Biochemist: The target is the DNA mismatch repair protein MutT from Phenylobacterium, or possibly one domain of it, and the binder is a 68-residue minibinder.

Target: MAPPQFGLPEDGRAWPERPSAFGLARRGQRLALVEIGDPAEQVWLALPGGGLEPGESAEVALVREFAEETGLVVRPTGLVGDSSDRVIINAGRAFNVRGRFFAVDILGPAPGGATEPDHRLVWKTPLEAIRGLHRPSHAWAVVEWLRGLQGAGGHSRPARGQGRRTS

Starting binder: LDDNFVKTNIKYTESDISLDFYEENLDDATAVFDGKGKLKSAIFELKDGVYVVMDTEGNFTTYRRKEQ

In silico complex, binder last:
């Protein structure tokens, strides 16, 4: 089954690949998420993570981004799946964000805490995350992570039903 | 869901549905998106044959397949 691709392409526009890594960190009944932006205006909810720097593996990028954004040191424990979003940012620059999503263990607080100013760690249930995550690839990843918890059936990918299309 | 399903009277609240609940009861899960890529619902298929549908506001509806 091909990885889910979100975001409709526009004719004549390039969508350069942006390799990225994101983590699903459980503590009790909740997942670590980040609120991005000004709380007085509008915040976007996301899984912690971001783009790879030149020469970084996905796992190294994930650990670095997770610490910067949340103040938590994590260790990847398994690949949940891959999913991509076409996004347009500043001045019409377009990317295809190619996300790798990992289950992670939390090892402890990072010395010096979080260092990304517009990111705030929050803890939400998986259901709250599914409803609230801004990017559809991130919501998809939470559902995939839930499928993997029980291990029954032997399914390693979604067997059916992913919505990249209209109604 | 489609014509092959009927609503049940089984009621779940968000507090009933925890990670422990999923570890014990989940058979499959599917996210449903609209054509703009926005989440419409999530469908959780439980081992006892109940389907739990969560909408974007956190309302739950339960279904079973018709046995006819």
């Amino acid at each position: 089954m091909a990885p889910p691709q979100f975001g409709l392409p526009e004719d004549g526009r390039a969508w350069p690949e942006r390799p990225s890594a994101f983590g699903l960190a459980r503590r009790g009944q909740r997942l670590a998420l980040v609120e991005i932006g000004d709380p007085a205006e509008q915040v976007w909810l996301a899984l912690p993570g971001g783009g790879l720097e030149p020469g970084e593996s996905a796992e190294v990028a994930l650990v670095r981004e997770f610490a910067e954004e949340t103040g938590l040191v994590v260790r990847p424990t398994g690949l949940v799946g891959d999913s991509s979003d076409r996004v347009i940012i500043n001045a019409g620059r377009a990317f295809n964000v190619r996300g790798r999503f990992f289950a992670v263990d939390i090892l402890g607080p990072a010395p010096g805490g979080a260092t990304e100013p517009d990111h705030r760690l929050v803890w939400k249930t998986p259901l709250e995350a599914i409803r609230g995550l801004h990017r559809p690839s991130h919501a998809w990843a939470v559902v995939e992570w839930l499928r993997g918890l029980q291990g029954a059936g032997g399914h390693s990918r979604p067997a059916r039903g992913q919505g990249r299309r209209t109604s | 869901l489609d014509d092959n399903f009927v609503k049940t009277n089984i009621k779940y609240t968000e507090s009933d549905i925890s990670l422990d609940f999923y570890e014990e009861n989940l058979d499959d899960a599917t996210a449903v998106f609209d054509g703009k890529g926005k989440l419409k619902s999530a469908i959780f298929e439980l081992k006892d044959g109940v389907y739990v549908v969560m909408d974007t506001e956190g309302n739950f509806t339960t279904y079973r397949r018709k046995e006819q």

Where is the site?

Structural biologist: Mostly on the target's helical surface from P126 to Q150, with F6, R26, Q29 and the R164 to T166 strand contributing. All structures and binding effects here are model predictions, and experiments might show otherwise. Each mutant is compared with the reference, the best design so far.

Biochemist: What does F33Y do, in the binder's second strand?

Structural biologist: It brings a large predicted loss. F33 lies against target F6, P136, W140 and G163. Tyrosine keeps F6 and P136 and adds hydrogen bonds, including to the target backbone at P136 and W140, but stops packing against W140 and G163. This largely nonpolar patch may accommodate a hydroxyl poorly.

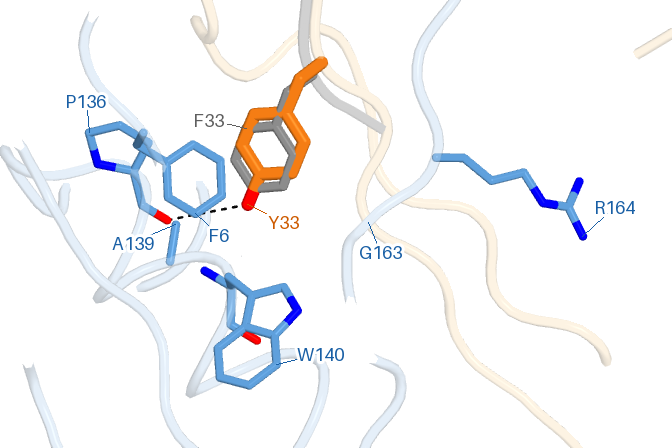
F33Y near target F6, P136 and W140, with the old side chain gray, the new one orange and target residues blue. Only one of the repeated predictions is pictured each time, with dashes for its possible hydrogen bonds; the description keeps to bonds found in a majority of the models.

Biochemist: And A31H, on the same strand?

Structural biologist: A large predicted loss too. A31 rests against target V143, whereas the mutant cannot be placed reliably. There is probably too little room for a ring.

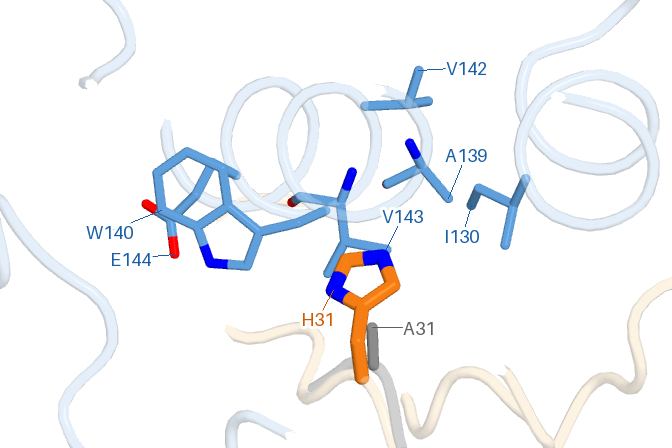
A31H laid onto the reference pose, near target W140 and V143.

Biochemist: What about T56I, in a loop?

Structural biologist: The prediction is essentially unchanged, so the reference stays. Either side chain only grazes target R131, leaving little for a more hydrophobic residue to bury.

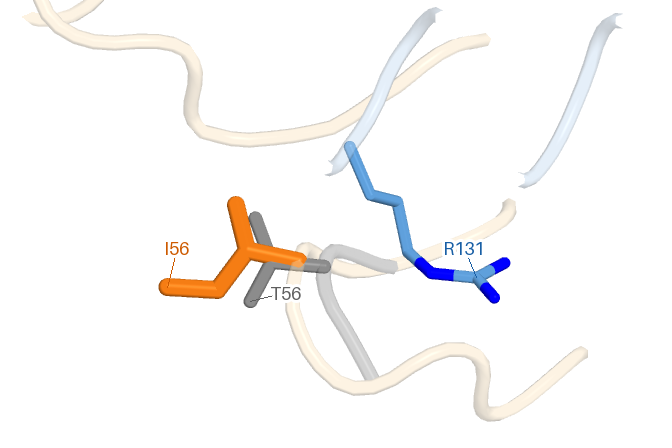
T56I beside target R131.

Biochemist: How does S18T fare, just before the first helix?

Structural biologist: The predicted loss is large. Serine skims target Q29, while threonine packs against it. The binder shifts, separating its Y22 from target L127 and breaking its D28 salt bridge to target R160. The added methyl may lever it out of position.

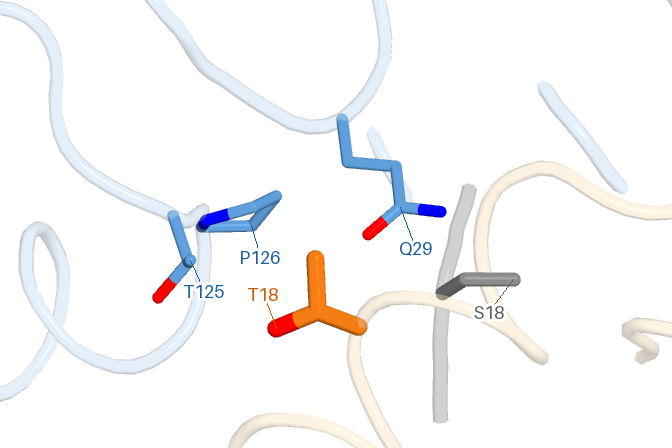
S18T with target Q29, T125 and P126.

Biochemist: What if A31L is paired with F44V, in the third strand?

Structural biologist: That gives a large predicted loss, with no dependable pose. Originally A31 meets target V143 and F44 meets target L127. Leucine may crowd the former and valine leave a gap at the latter, but their effects cannot be separated.

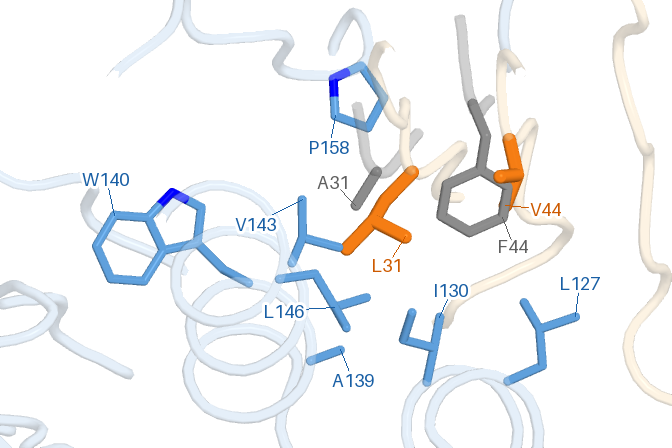
A31L and F44V with target L127, I130 and V143.

Biochemist: And L26A in a loop, with A42K in the third strand?

Structural biologist: Again a large predicted loss, and the binder's placement is uncertain. L26 packs against target L146, and A42 lies at the fringe of target I130. Removing hydrophobic bulk or bringing a charge near a nonpolar surface could each be responsible.

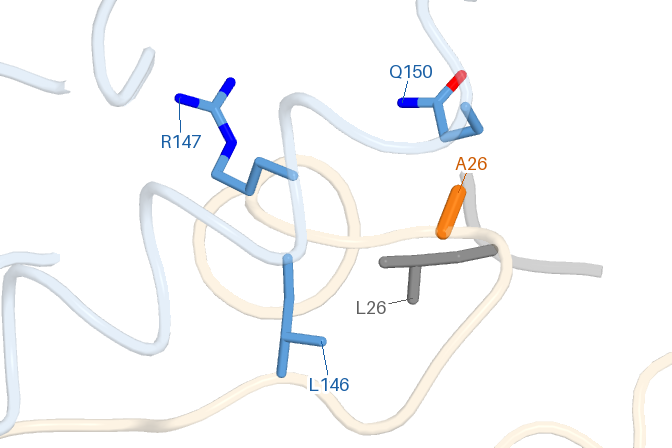
L26A laid onto the reference pose, near target L146, R147 and Q150.

Biochemist: What comes of D27F, in the second strand?

Structural biologist: A predicted gain, making this the new reference. Both residues merely brush target Q150. Elsewhere, binder D20 gains a backbone hydrogen bond to target Q29, and binder Y22 leaves target L146. These contacts offer no clear explanation.

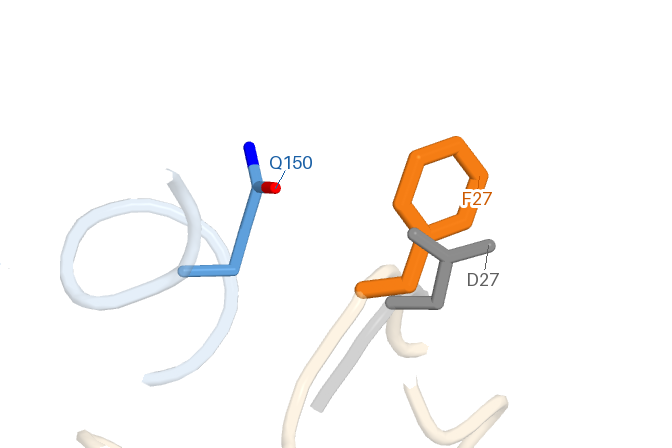
D27F beside target Q150.

Biochemist: How about the loop edits I17L and D48S?

Structural biologist: Together they yield a predicted gain, and both are carried forward. Leucine packs against target L127 as isoleucine does, and position 48 has no lasting target contact either way. Leucine's shape may fit better, but neither edit can be credited alone.

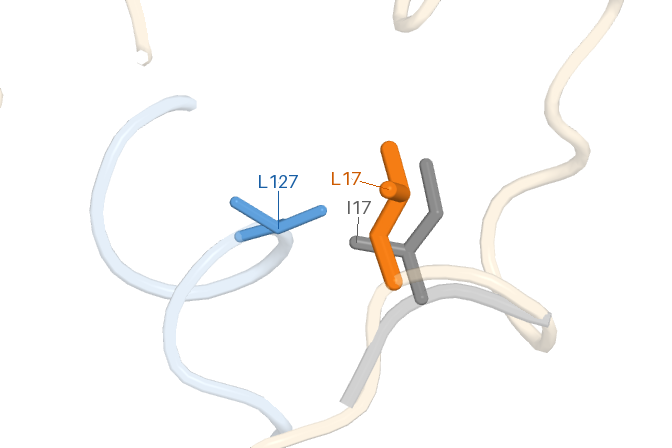
I17L against target L127.

Biochemist: And L17T with E57W, also in loops?

Structural biologist: The pair causes a large predicted loss. Threonine still reaches target L127, while tryptophan gives up glutamate's faint contact with target R131. The binder moves: its E14 and Y22 leave L127, and its D20 loses the salt bridge to target R26. A smaller, more polar residue at 17 may anchor it less well, though E57W could contribute.

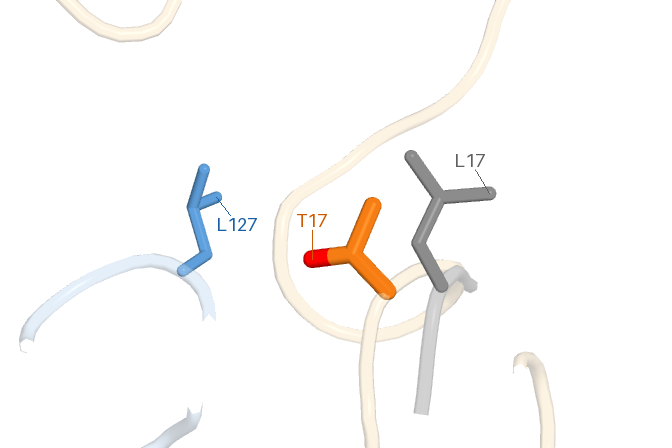
L17T against target L127.

Biochemist: What about D34E and M54L, in the second and fourth strands?

Structural biologist: They produce a predicted loss. Position 34 makes no consistent target contact before or after. M54 spans target L127, I130 and R131, but leucine misses I130. Methionine's flexible reach may matter, although this mutant does not isolate it.

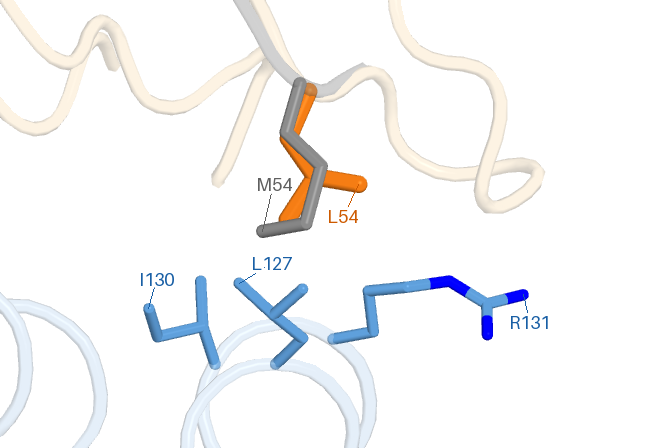
M54L with target L127, I130 and R131.

Biochemist: And A29F, in the second strand, with M54Y?

Structural biologist: Here the predicted loss is large. Phenylalanine trades alanine's packing on target R147 for target I130, V143 and L146. Tyrosine keeps target L127 and hydrogen-bonds to target R131, but also misses I130. The binder shifts, pulling its L17 and Y22 off L127 and its L26 off L146, so the added bulk seems to displace existing packing.

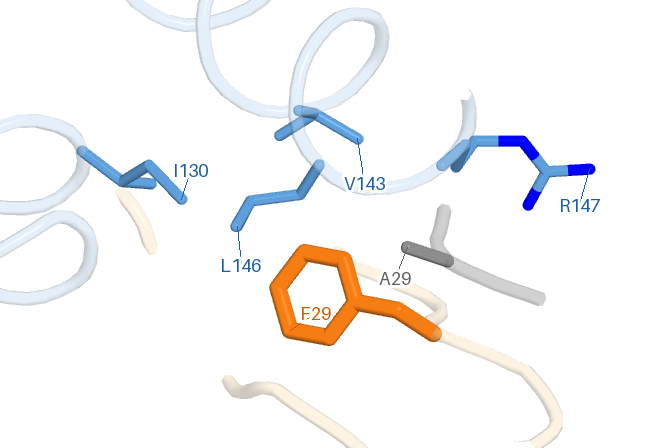
A29F with target I130, V143, L146 and R147.

Biochemist: What happens with L39A, in a loop?

Structural biologist: This edit alone gives a large predicted loss. Leucine packs against target I130, whereas alanine only grazes I130, P136 and A139. It probably leaves that hydrophobic surface poorly covered.

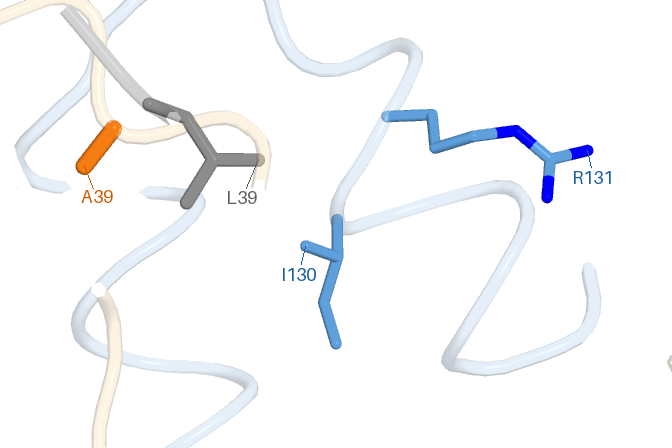
L39A near target I130 and R131.

Biochemist: How does L17F do with Y22N, in the first helix?

Structural biologist: It comes out as a predicted loss. Phenylalanine keeps the contact with target L127, but asparagine drops tyrosine's packing there and hardly reaches target L146. Binder D20 also loses its hydrogen bonds to target Q29. A short polar side chain plausibly suits 22 poorly, though L17F may share the blame.

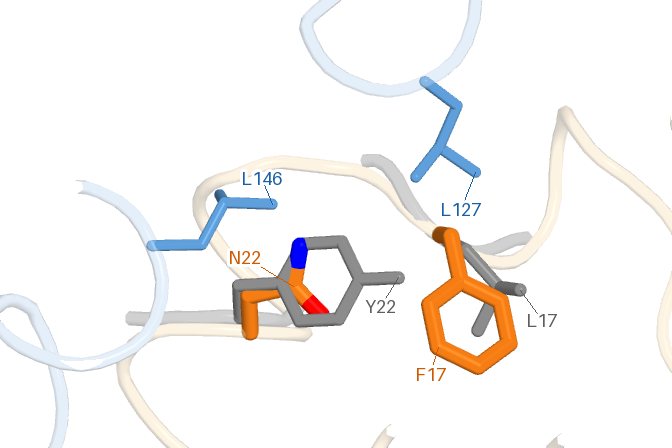
Y22N and L17F with target L127 and L146.

Biochemist: And V32I, in the second strand?

Structural biologist: It is neutral in the predictions and is not kept. Neither residue holds a lasting target contact in this comparison, so the extra carbon has little to act on.

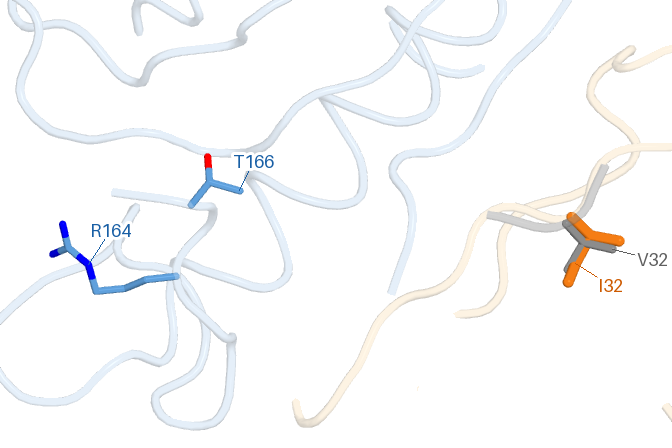
V32I near target R164 and T166.

Biochemist: What about S18T combined with F27Y?

Structural biologist: The result is a predicted loss. Threonine again presses on target Q29, and position 27 exchanges a backbone hydrogen bond to target Q150 for packing on target R157 and P158. The binder shifts, and its L19 leaves target R26 and Q29. That echoes the displacement with S18T alone, though F27Y's share is unknown.

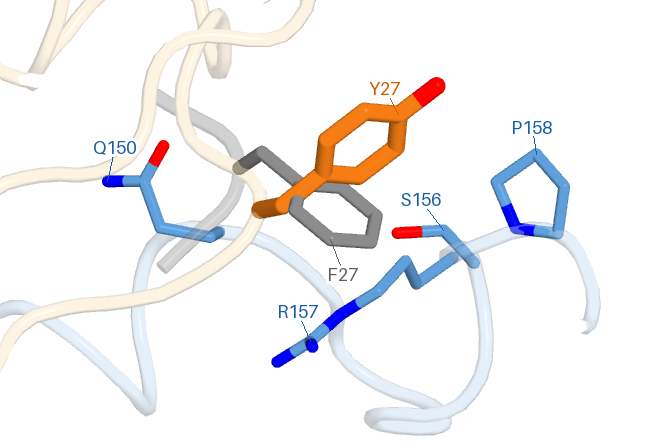
F27Y with target Q150, R157 and P158.

Biochemist: And Y22L with L26I?

Structural biologist: A predicted gain, and both edits join the reference. Leucine retains tyrosine's packing on target L127, while isoleucine at 26 loosens the contact with target L146 and skims target Q150. Binder D20 now packs against target Q29, and binder A31 forms a backbone hydrogen bond with target R164. The pair may let the binder seat better, but the credit cannot be divided.

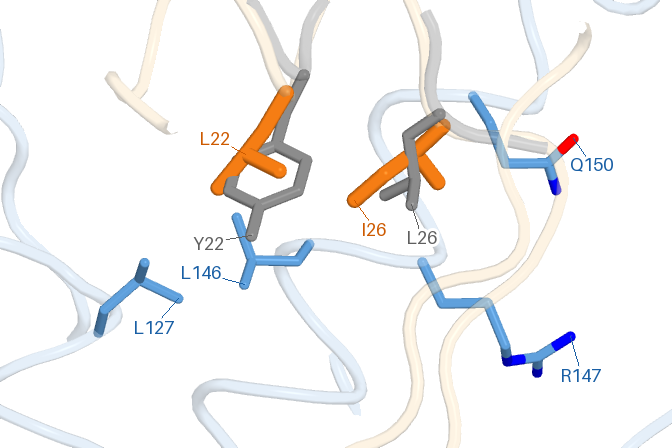
Y22L and L26I with target L127, L146, R147 and Q150.

Biochemist: Which design is best overall?

Structural biologist: That one, carrying I17L, Y22L, L26I, D27F and D48S. It shows a large predicted gain over the start, with a confidently modelled interface.

Final binder: LDDNFVKTNIKYTESDLSLDFLEENIFDATAVFDGKGKLKSAIFELKSGVYVVMDTEGNFTTYRRKEQ

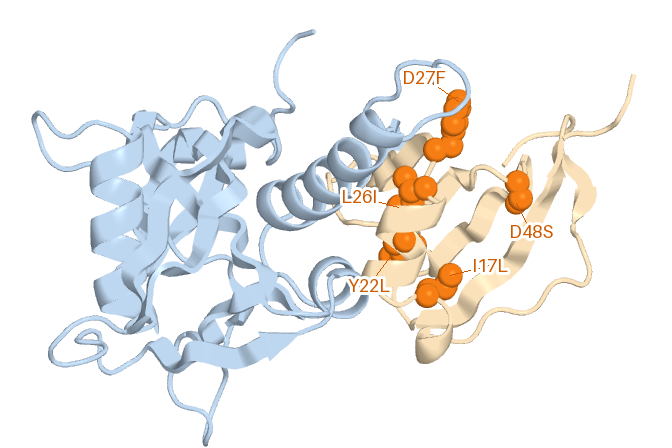
The final complex, with the target pale blue, the binder pale orange and side chains that differ from the start as orange spheres.

Biochemist: So what does this target want from a binder?

Structural biologist: The predictions favor close-fitting hydrophobic cover for target L127 and I130. Binder L17, L22, F44, M54 and F60 gather around L127, while L39, F44 and M54 cover I130. They also favor phenylalanine at binder 33, against target F6, P136 and W140, and small residues at binder 18 and 31, probably also 29.

Around that core, the final model places binder L19 against target P126 and W145. Acidic side chains meet the target's arginines, with binder D20 and E23 at R26 and binder E14 at R131, though these are not probed directly. The backbone of binder A31 and F33 pairs with the target's R164 to T166 strand.

The predictions argue against a hydroxyl on the ring at binder 33, added bulk at 18 or 31, and trimming L39 to alanine. Less certainly, since the evidence comes from paired edits, they discourage polar residues at 17 or 22 and replacing M54. New contacts tend not to pay when they push the binder off its existing ones.